# Designing a nanobody against a DUF4224 domain-containing protein from Alcaligenaceae

Target sequence: MPETSILLKRPELEELTGTKQPLRMAAWLERRHWVYEPPERRGEIPKVSRQHFEDRMSGKSTTPRRSGPRVDFFLTS

Starting nanobody, numbered sequentially along the chain: QVQLQESGGGLVQPGGSLRLSCAASGFISSSGARGWFRQAPGKEREFVAASIPLFGFTNYADSVKGRFTISTDNAKNTVYLQMNSLNSGDTAVYYCAARQSPNGPVRIEGNYDYWGQGTQVTVSS

Backbone model:
């Protein structure tokens, strides 16, 4: 039986994002508002939890607000 | 192009079991989804179960969870639906569906590219 890891493995991310390049993987994830940890070093893949993947595929995931603050996201009265 | 053909439908008593098969005539990526949907008379087609084999992912409608099991046999290019503890609410035409895309919710029928013709399952007392 295949062992299930907490994070998506590199082959899984390659298939999901359609690329083998970690920076392009991160860009793909960012454009689609996935929750992930960006690579810290050159060559590292983004970290995406398997649970987040499963939530997205089941339709349970709602896209959170983007991680950094943006001035246009803060409503002022 | 992928062609899908369901088989294994029929008449079954309440509490009984049935296994549906869906043979595919072409390649479906292991990152693609395979799904089962069903349509009862006078109702809209509804999601039953789906699998994305590469990710070890399965998902079930609440009404069938614990009773139905989706599985795949890549060597035979076939998707199965094992249906146990059947009741009259399970009477429907069951459709097999598939997609090559690795992304998108599996419960949305519009996310599937290929569809079979359906097989009738009738649960009668």
């Amino acid at each position: 039986m295949p062992e299930t890891s907490i994070l998506l493995k590199r082959p899984e991310l390659e298939e999901l994002t359609g690329t083998k390049q970690p920076l392009r993987m991160a860009a793909w994830l960012e454009r689609r508002h996935w929750v992930y940890e960006p690579p810290e070093r050159r060559g590292e893949i983004p970290k995406v939890s398997r649970q987040h993947f499963e939530d997205r595929m089941s339709g349970k995931s709602t896209t959170p607000r983007r991680s950094g603050p943006r001035v246009d996201f803060f409503l002022t009265s | 192009q992928v062609q899908l053909q369901e088989s294994g439908g029929g008449l079954v008593q309440p509490g009984g079991s049935l296994r549906l098969s869906c043979a595919a005539s072409g390649f479906i990526s292991s990152s693609g989804a395979r799904g089962w949907f069903r349509q009862a008379p006078g109702k809209e087609r509804e999601f039953v179960a789906a699998s994305i084999p590469l990710f070890g992912f399965t998902n079930y409608a609440d009404s069938v969870k614990g009773r139905f099991t989706i599985s795949t046999d890549n060597a035979k290019n076939t998707v199965y639906l094992q249906m146990n503890s059947l009741n009259s609410g399970d009477t429907a035409v069951y459709y097999c569906a598939a997609r090559q895309s690795p992304n998108g919710p599996v419960r949305i029928e519009g996310n599937y590219d290929y569809w079979g013709q359906g097989t009738q399952v009738t649960v009668s007392s």

All structures and binding outcomes described here are computed, not measured.

## CDR1 and its neighbouring loops

Problem: In trial 1, what does Ser31Gly in CDR1 do to the starting design?

Solution: It comes out ahead in the prediction and becomes the current lead. Binder Ser31 lies against target Glu15 and hydrogen-bonds to it, whereas glycine only grazes it. Binder Ser29 now supplies a hydrogen bond to Glu15, so the smaller residue may let the loop settle more comfortably.

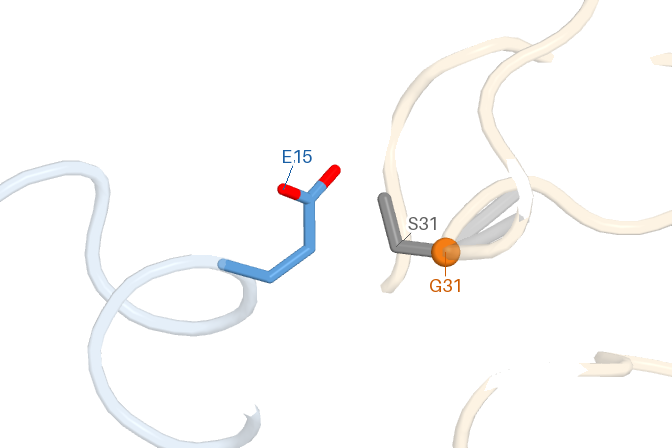
Ser31Gly beside target Glu15, with the old side chain in gray, the new one in orange and target residues in blue. Each close-up shows one of several predicted models, with close polar atoms joined by dashes; the text counts only contacts that most of the models share.

Problem: How does Ser29Tyr + Phe57Leu, spanning CDR1 and CDR2, fare in trial 2?

Solution: The predicted loss is large, and no reliable binding arrangement emerges. In the current lead, binder Ser29 bonds to target Glu15, while binder Phe57 rests against target Phe53, Glu54, Met57 and Ser58. Tyrosine may crowd the first site, or leucine may underfill the second.

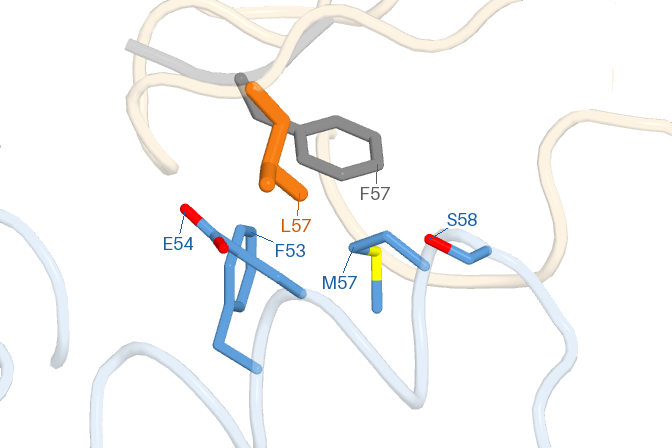
Phe57Leu near target Phe53, Glu54, Met57 and Ser58, with the variant overlaid on the earlier design's pose.

Problem: Trial 3 pairs CDR1 with CDR3. What follows from Gly31Arg + Asn103Gln + Pro105Tyr?

Solution: The modelled interface deteriorates sharply, and the binder's placement becomes uncertain. All three side chains grow, at positions beside target Glu15, Trp28 and Gly59 respectively. Crowding is plausible, but no single mutation can be blamed.

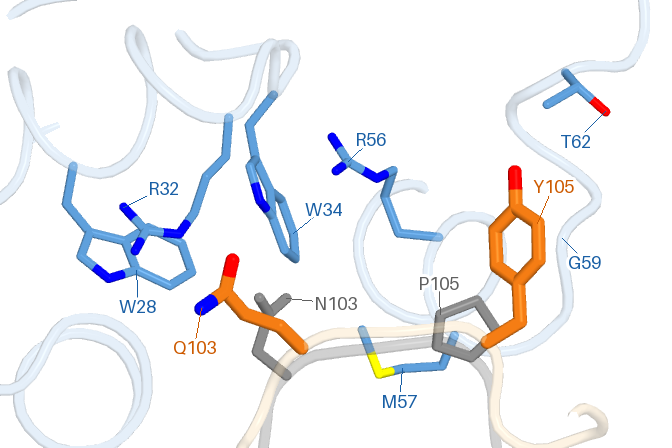
Asn103Gln + Pro105Tyr among target residues including Trp28, Arg32, Met57 and Gly59.

## CDR2 and CDR3 around the target's helices

Problem: What is the effect of Asn111Asp in CDR3, in trial 4?

Solution: It is predicted to impair binding. Neither asparagine nor aspartate keeps steady contact with the target, so the contacts do not explain this.

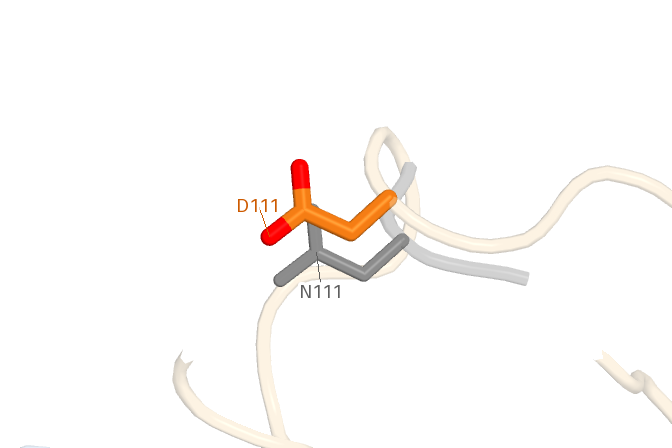
Asn111Asp, with no target residue close enough to draw.

Problem: Trial 5 alters all three loops. How does Ser29Gly + Phe57Leu + Pro105Lys compare?

Solution: It comes out far behind in the prediction, without a dependable pose. Binder position 29 loses the hydroxyl that bonds to target Glu15, position 57 loses its aromatic ring, and position 105 becomes long and charged beside target Gly59. Phe57Leu is shared with trial 2, making it a suspect, though it is never tested alone.

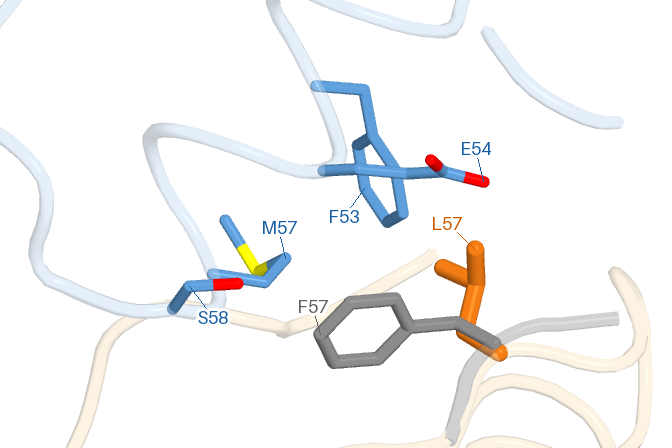
Phe57Leu beside target Phe53, Glu54, Met57 and Ser58, with the variant superimposed on the earlier design's pose.

Problem: What happens in trial 6, with Phe55Val in CDR2 + Asn103Glu in CDR3?

Solution: The modelled interaction gets much weaker, and no trustworthy complex forms. In the current lead, binder Phe55 leans on target Glu12 and Phe53, and its backbone hydrogen-bonds to target Arg50. Valine probably cannot span that surface, but the new charge at binder position 103, beside target Trp28, could also contribute.

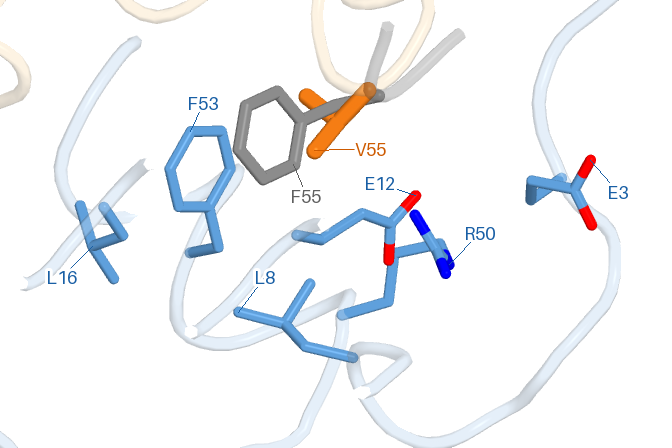
Phe55Val near target Leu8, Glu12, Arg50 and Phe53.

Problem: In trial 7, what does Pro105Ser in CDR3 do by itself?

Solution: The result is a predicted loss. Binder Pro105 sits against target Gly59, while serine only brushes target residues Arg56 to Gly59. Binder Arg107 gains contact with target Ser58, but this apparently does not make up for proline's fit or stiffness.

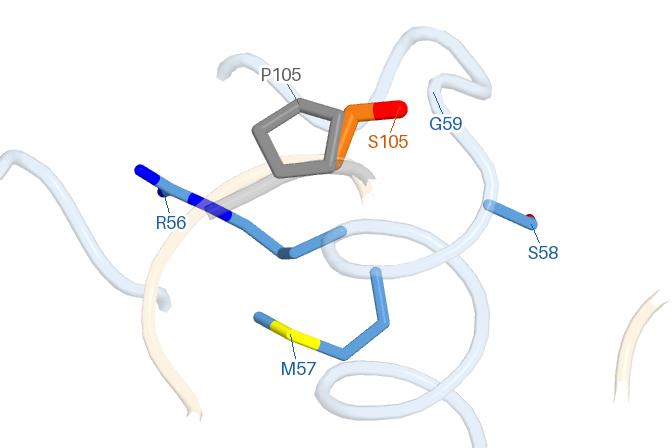
Pro105Ser alongside target Arg56, Met57, Ser58 and Gly59.

Problem: How does trial 8 turn out, with Leu54Ile + Phe57Leu + Pro105Arg?

Solution: It is predicted to impair binding severely, leaving the pose unresolved. Isoleucine reshapes the binder side chain that meets target Glu12 and Glu15, and arginine adds bulk and charge near target Gly59. Once again, the ring of binder Phe57 is missing from a variant that fares badly.

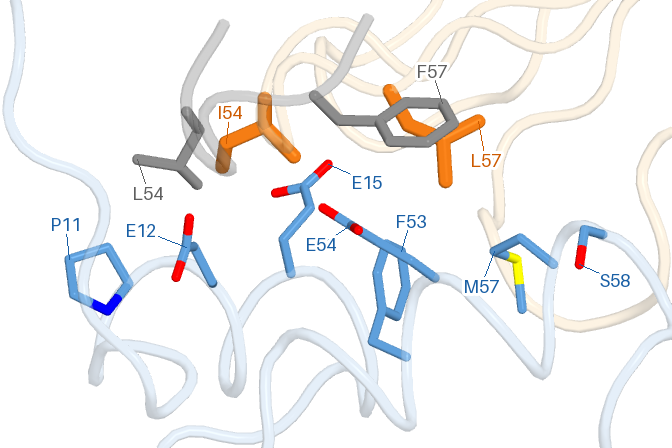
Phe57Leu + Leu54Ile near target Glu12, Glu15, Phe53 and Met57.

Problem: What does Gly56Arg in CDR2 + Asn103Glu in CDR3 produce in trial 9?

Solution: The modelled interface improves, and both mutations enter the current lead. Binder position 56, previously without steady contact, now forms a salt bridge with target Glu3. Binder Glu103 stays against target Trp28 and adds salt bridges to target Arg32 and Arg56.

Matching these charges seems to outweigh losing binder Phe55's backbone bond to target Arg50 and a contact between binder Pro102 and target Glu15. Neither mutation is isolated, but Glu103 is evidently tolerated here, which points to Phe55Val as the trouble in trial 6.

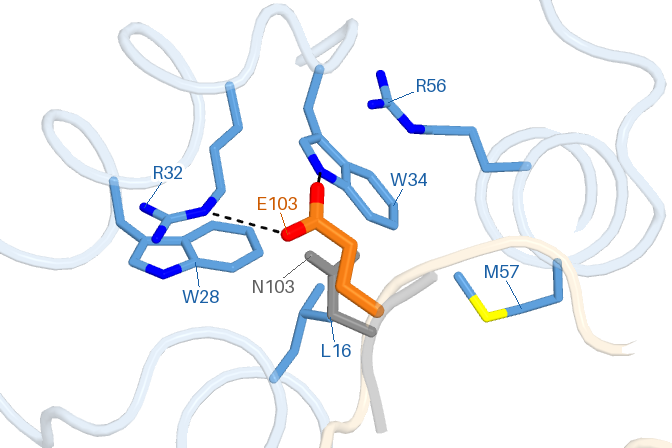
Asn103Glu near target Trp28, Arg32 and Arg56.

Problem: In trial 10, how does Arg56Lys + Pro102Trp + Val106Leu affect the nanobody?

Solution: It brings a large predicted loss, with no convincing docked arrangement. Lysine keeps the charge facing target Glu3 but changes its geometry. Tryptophan is far bulkier than the proline beside target Leu16. Leucine may disturb binder position 106, where valine both touches target Met57 and makes a backbone-to-backbone hydrogen bond with it. Any of these could be responsible.

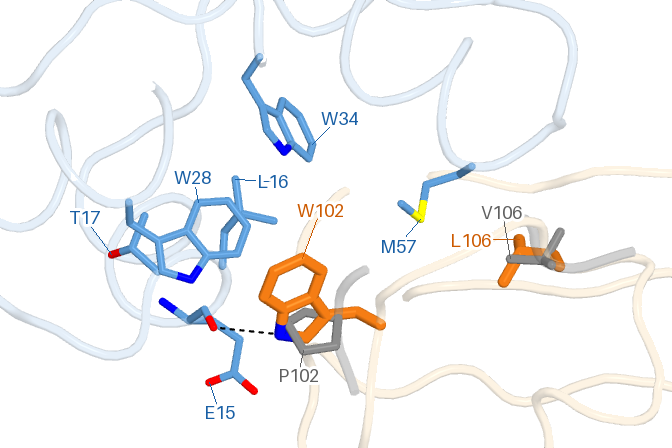
Pro102Trp + Val106Leu near target Glu15, Leu16, Trp28 and Met57.

Problem: What does Phe57Val in CDR2 do on its own in trial 11?

Solution: The modelled interaction gets far weaker, and the pose can no longer be trusted. Binder Phe57 covers target Phe53, Glu54 and Met57, a patch too broad for a short, branched side chain. Together with the leucine variants, this suggests that the position needs the size or flat face of a ring.

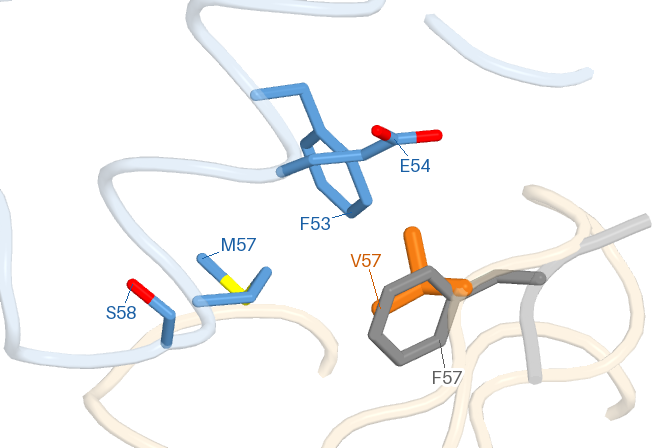
Phe57Val facing target Phe53, Glu54, Met57 and Ser58.

Problem: Where does Leu54Ile + Asn59Leu + Pro105Thr stand in trial 12?

Solution: It comes out about level in the prediction and is not kept. Binder Ile54 retains target Glu15 but loses Glu12, and binder Leu59 trades a hydrogen bond to target Ser58 for simple packing. Binder Thr105 hydrogen-bonds to the backbone of target Met57 and Gly59.

Elsewhere, binder Gly31 bonds through its backbone to target Glu15, binder Phe55 reaches target Leu16, and binder Arg107 bonds to the backbone of target Ser58. The gains and losses appear to cancel.

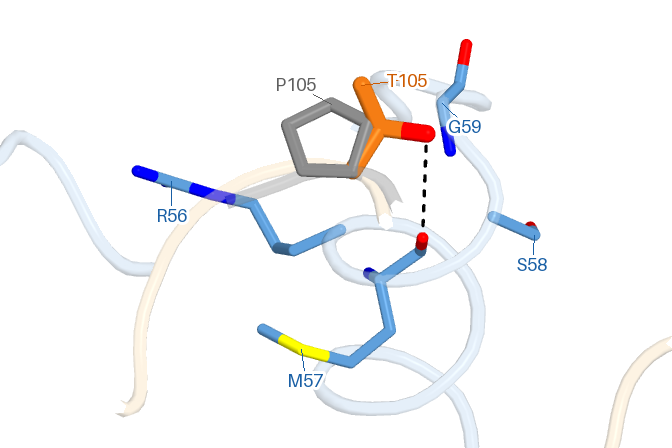
Pro105Thr next to target Arg56, Met57, Ser58 and Gly59.

Problem: Trial 13 stays within CDR3. What comes of Pro102Phe + Pro105Ser + Asn111Asp?

Solution: It gives a predicted gain, and all three mutations pass into the current lead. Binder Phe102 extends beyond proline's contact with target Leu16 to reach Glu15, Phe53 and Met57 as well. Binder Ser105 hydrogen-bonds to the backbone of target Met57, Asp111 still has no steady partner, and Glu103 loses contact with target Trp28.

Pro105Ser and Asn111Asp each lost ground alone on an earlier lead, so the ring filling a largely hydrophobic patch is the likeliest cause, though it is not isolated.

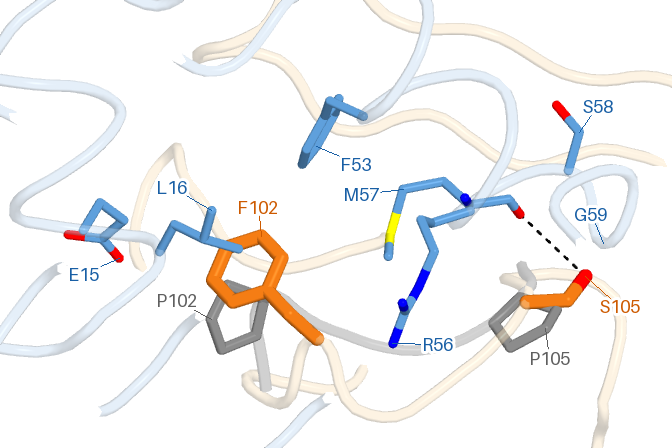
Pro102Phe + Pro105Ser near target Glu15, Leu16, Phe53 and Met57.

## The rim of the interface and nearby loop positions

Problem: In trial 14, what is the effect of Glu103Lys in CDR3?

Solution: The variant falls far behind in the prediction. Binder Glu103 lies along target Arg32 and forms a salt bridge with it, whereas lysine keeps only a faint contact with target Met57. Reversing the charge removes the attraction and probably introduces repulsion.

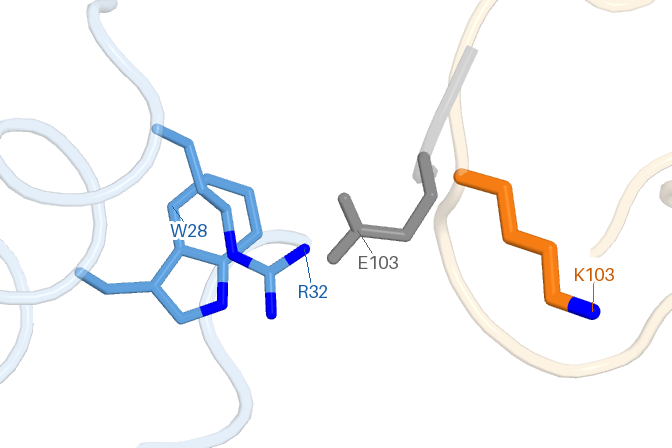
Glu103Lys near target Trp28 and Arg32.

Problem: How does Phe55Pro + Asn59Tyr + Ser105Asn perform in trial 15?

Solution: The modelled interface deteriorates badly, with no credible pose. Proline removes the aromatic ring lying against target Leu8, Glu12 and Phe53, and it constrains the CDR2 backbone. The other mutations replace the binder side chains that hydrogen-bond to target Ser58 and Met57. The result echoes trial 6, although the causes cannot be separated.

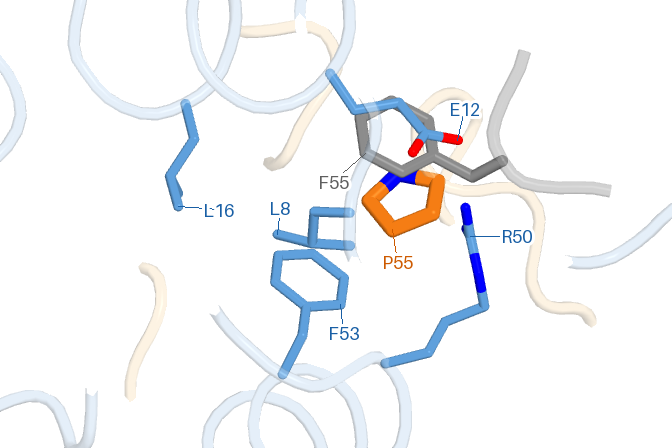
Phe55Pro among target Leu8, Glu12, Leu16, Arg50 and Phe53.

Problem: What does Gln100Lys + Glu109Ala in CDR3 do in trial 16?

Solution: Predicted binding is essentially unchanged, and the current lead stays. Neither binder position touches the target steadily before or after, which may be why the shift in charge matters little.

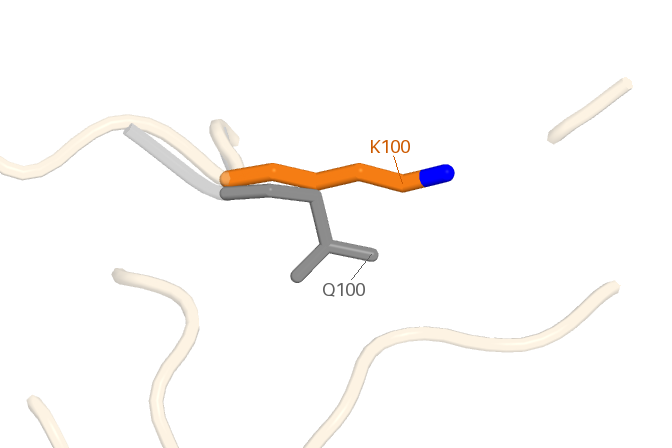
Gln100Lys, with no target residue near enough to show.

Problem: And what does Gln100Lys do alone, in trial 17?

Solution: It also comes out level in the prediction and is not adopted. Lysine again finds no steady partner on the target. This suggests that trial 16 was not hiding two large, opposing effects.

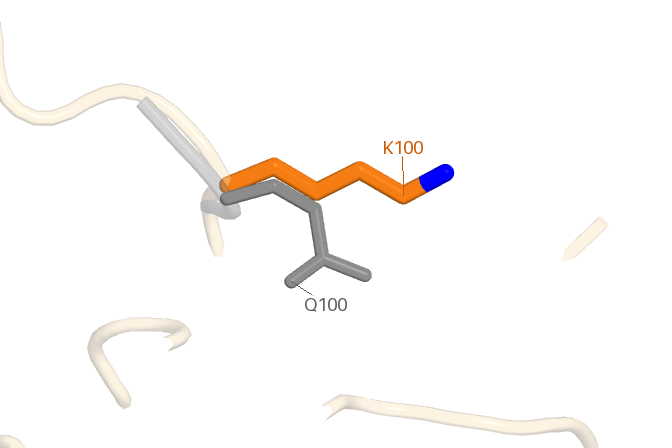
Gln100Lys as a single mutation, with no target residue within drawing range.

Problem: In trial 18, how does Ser29Arg in CDR1 compare with the current lead?

Solution: The modelled interaction gets weaker. In place of serine's hydrogen bond, arginine lies against target Glu15, forms a salt bridge with it and bonds to its backbone. Binder Gly31 also gains a backbone bond to Glu15. These added contacts do not explain the loss, though immobilising and desolvating a long, charged side chain may cost more than it returns.

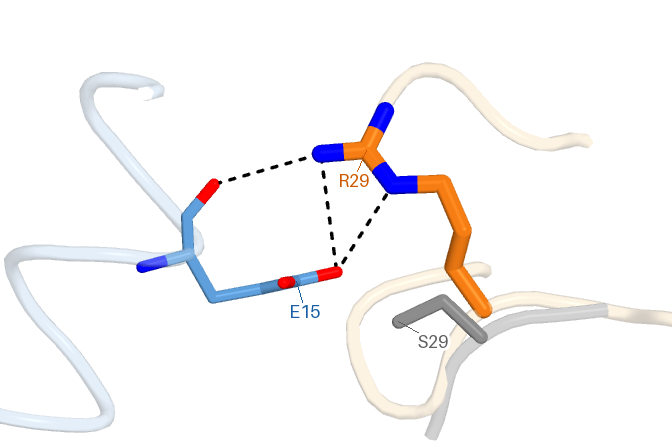
Ser29Arg beside target Glu15.

## The resulting complex

The best design comes from trial 13 and carries Ser31Gly + Gly56Arg + Pro102Phe + Asn103Glu + Pro105Ser + Asn111Asp. It comes out far ahead of the starting nanobody in the prediction, and its interface is modelled with confidence.

Final sequence: QVQLQESGGGLVQPGGSLRLSCAASGFISSGGARGWFRQAPGKEREFVAASIPLFRFTNYADSVKGRFTISTDNAKNTVYLQMNSLNSGDTAVYYCAARQSFEGSVRIEGDYDYWGQGTQVTVSS

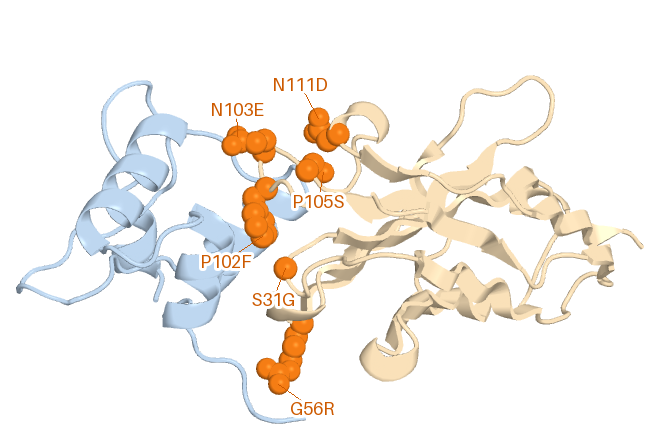
The whole final complex, with the target in pale blue, the binder in pale orange and side chains that differ from the start as orange spheres.

## What this target wants from a binder

The predictions favor aromatic cover for the helical surface around target Leu16, Phe53 and Met57. Binder Phe55, Phe57 and Phe102 provide it, supported by Ile52, Leu54 and Val106. The evidence is most direct for Phe57 and comes from combined mutations for the other two rings.

Around that core, they favor an acidic side chain at binder position 103, facing target Arg32. Small or polar residues suit the edges: binder Ser29 and Gly31 near target Glu15, Asn59 at target Ser58, and Ser105 at the backbone of target Met57, which Val106 also hydrogen-bonds. Ser105 is supported only in combination. So is binder Arg56, which in the final model rests against target Pro2 instead of pairing with Glu3.

The predictions argue against shrinking binder Phe57 or Phe55, placing a positive charge at position 103, or putting arginine at position 29. Large side chains at position 105 appear only in variants that fare badly, so they call for caution.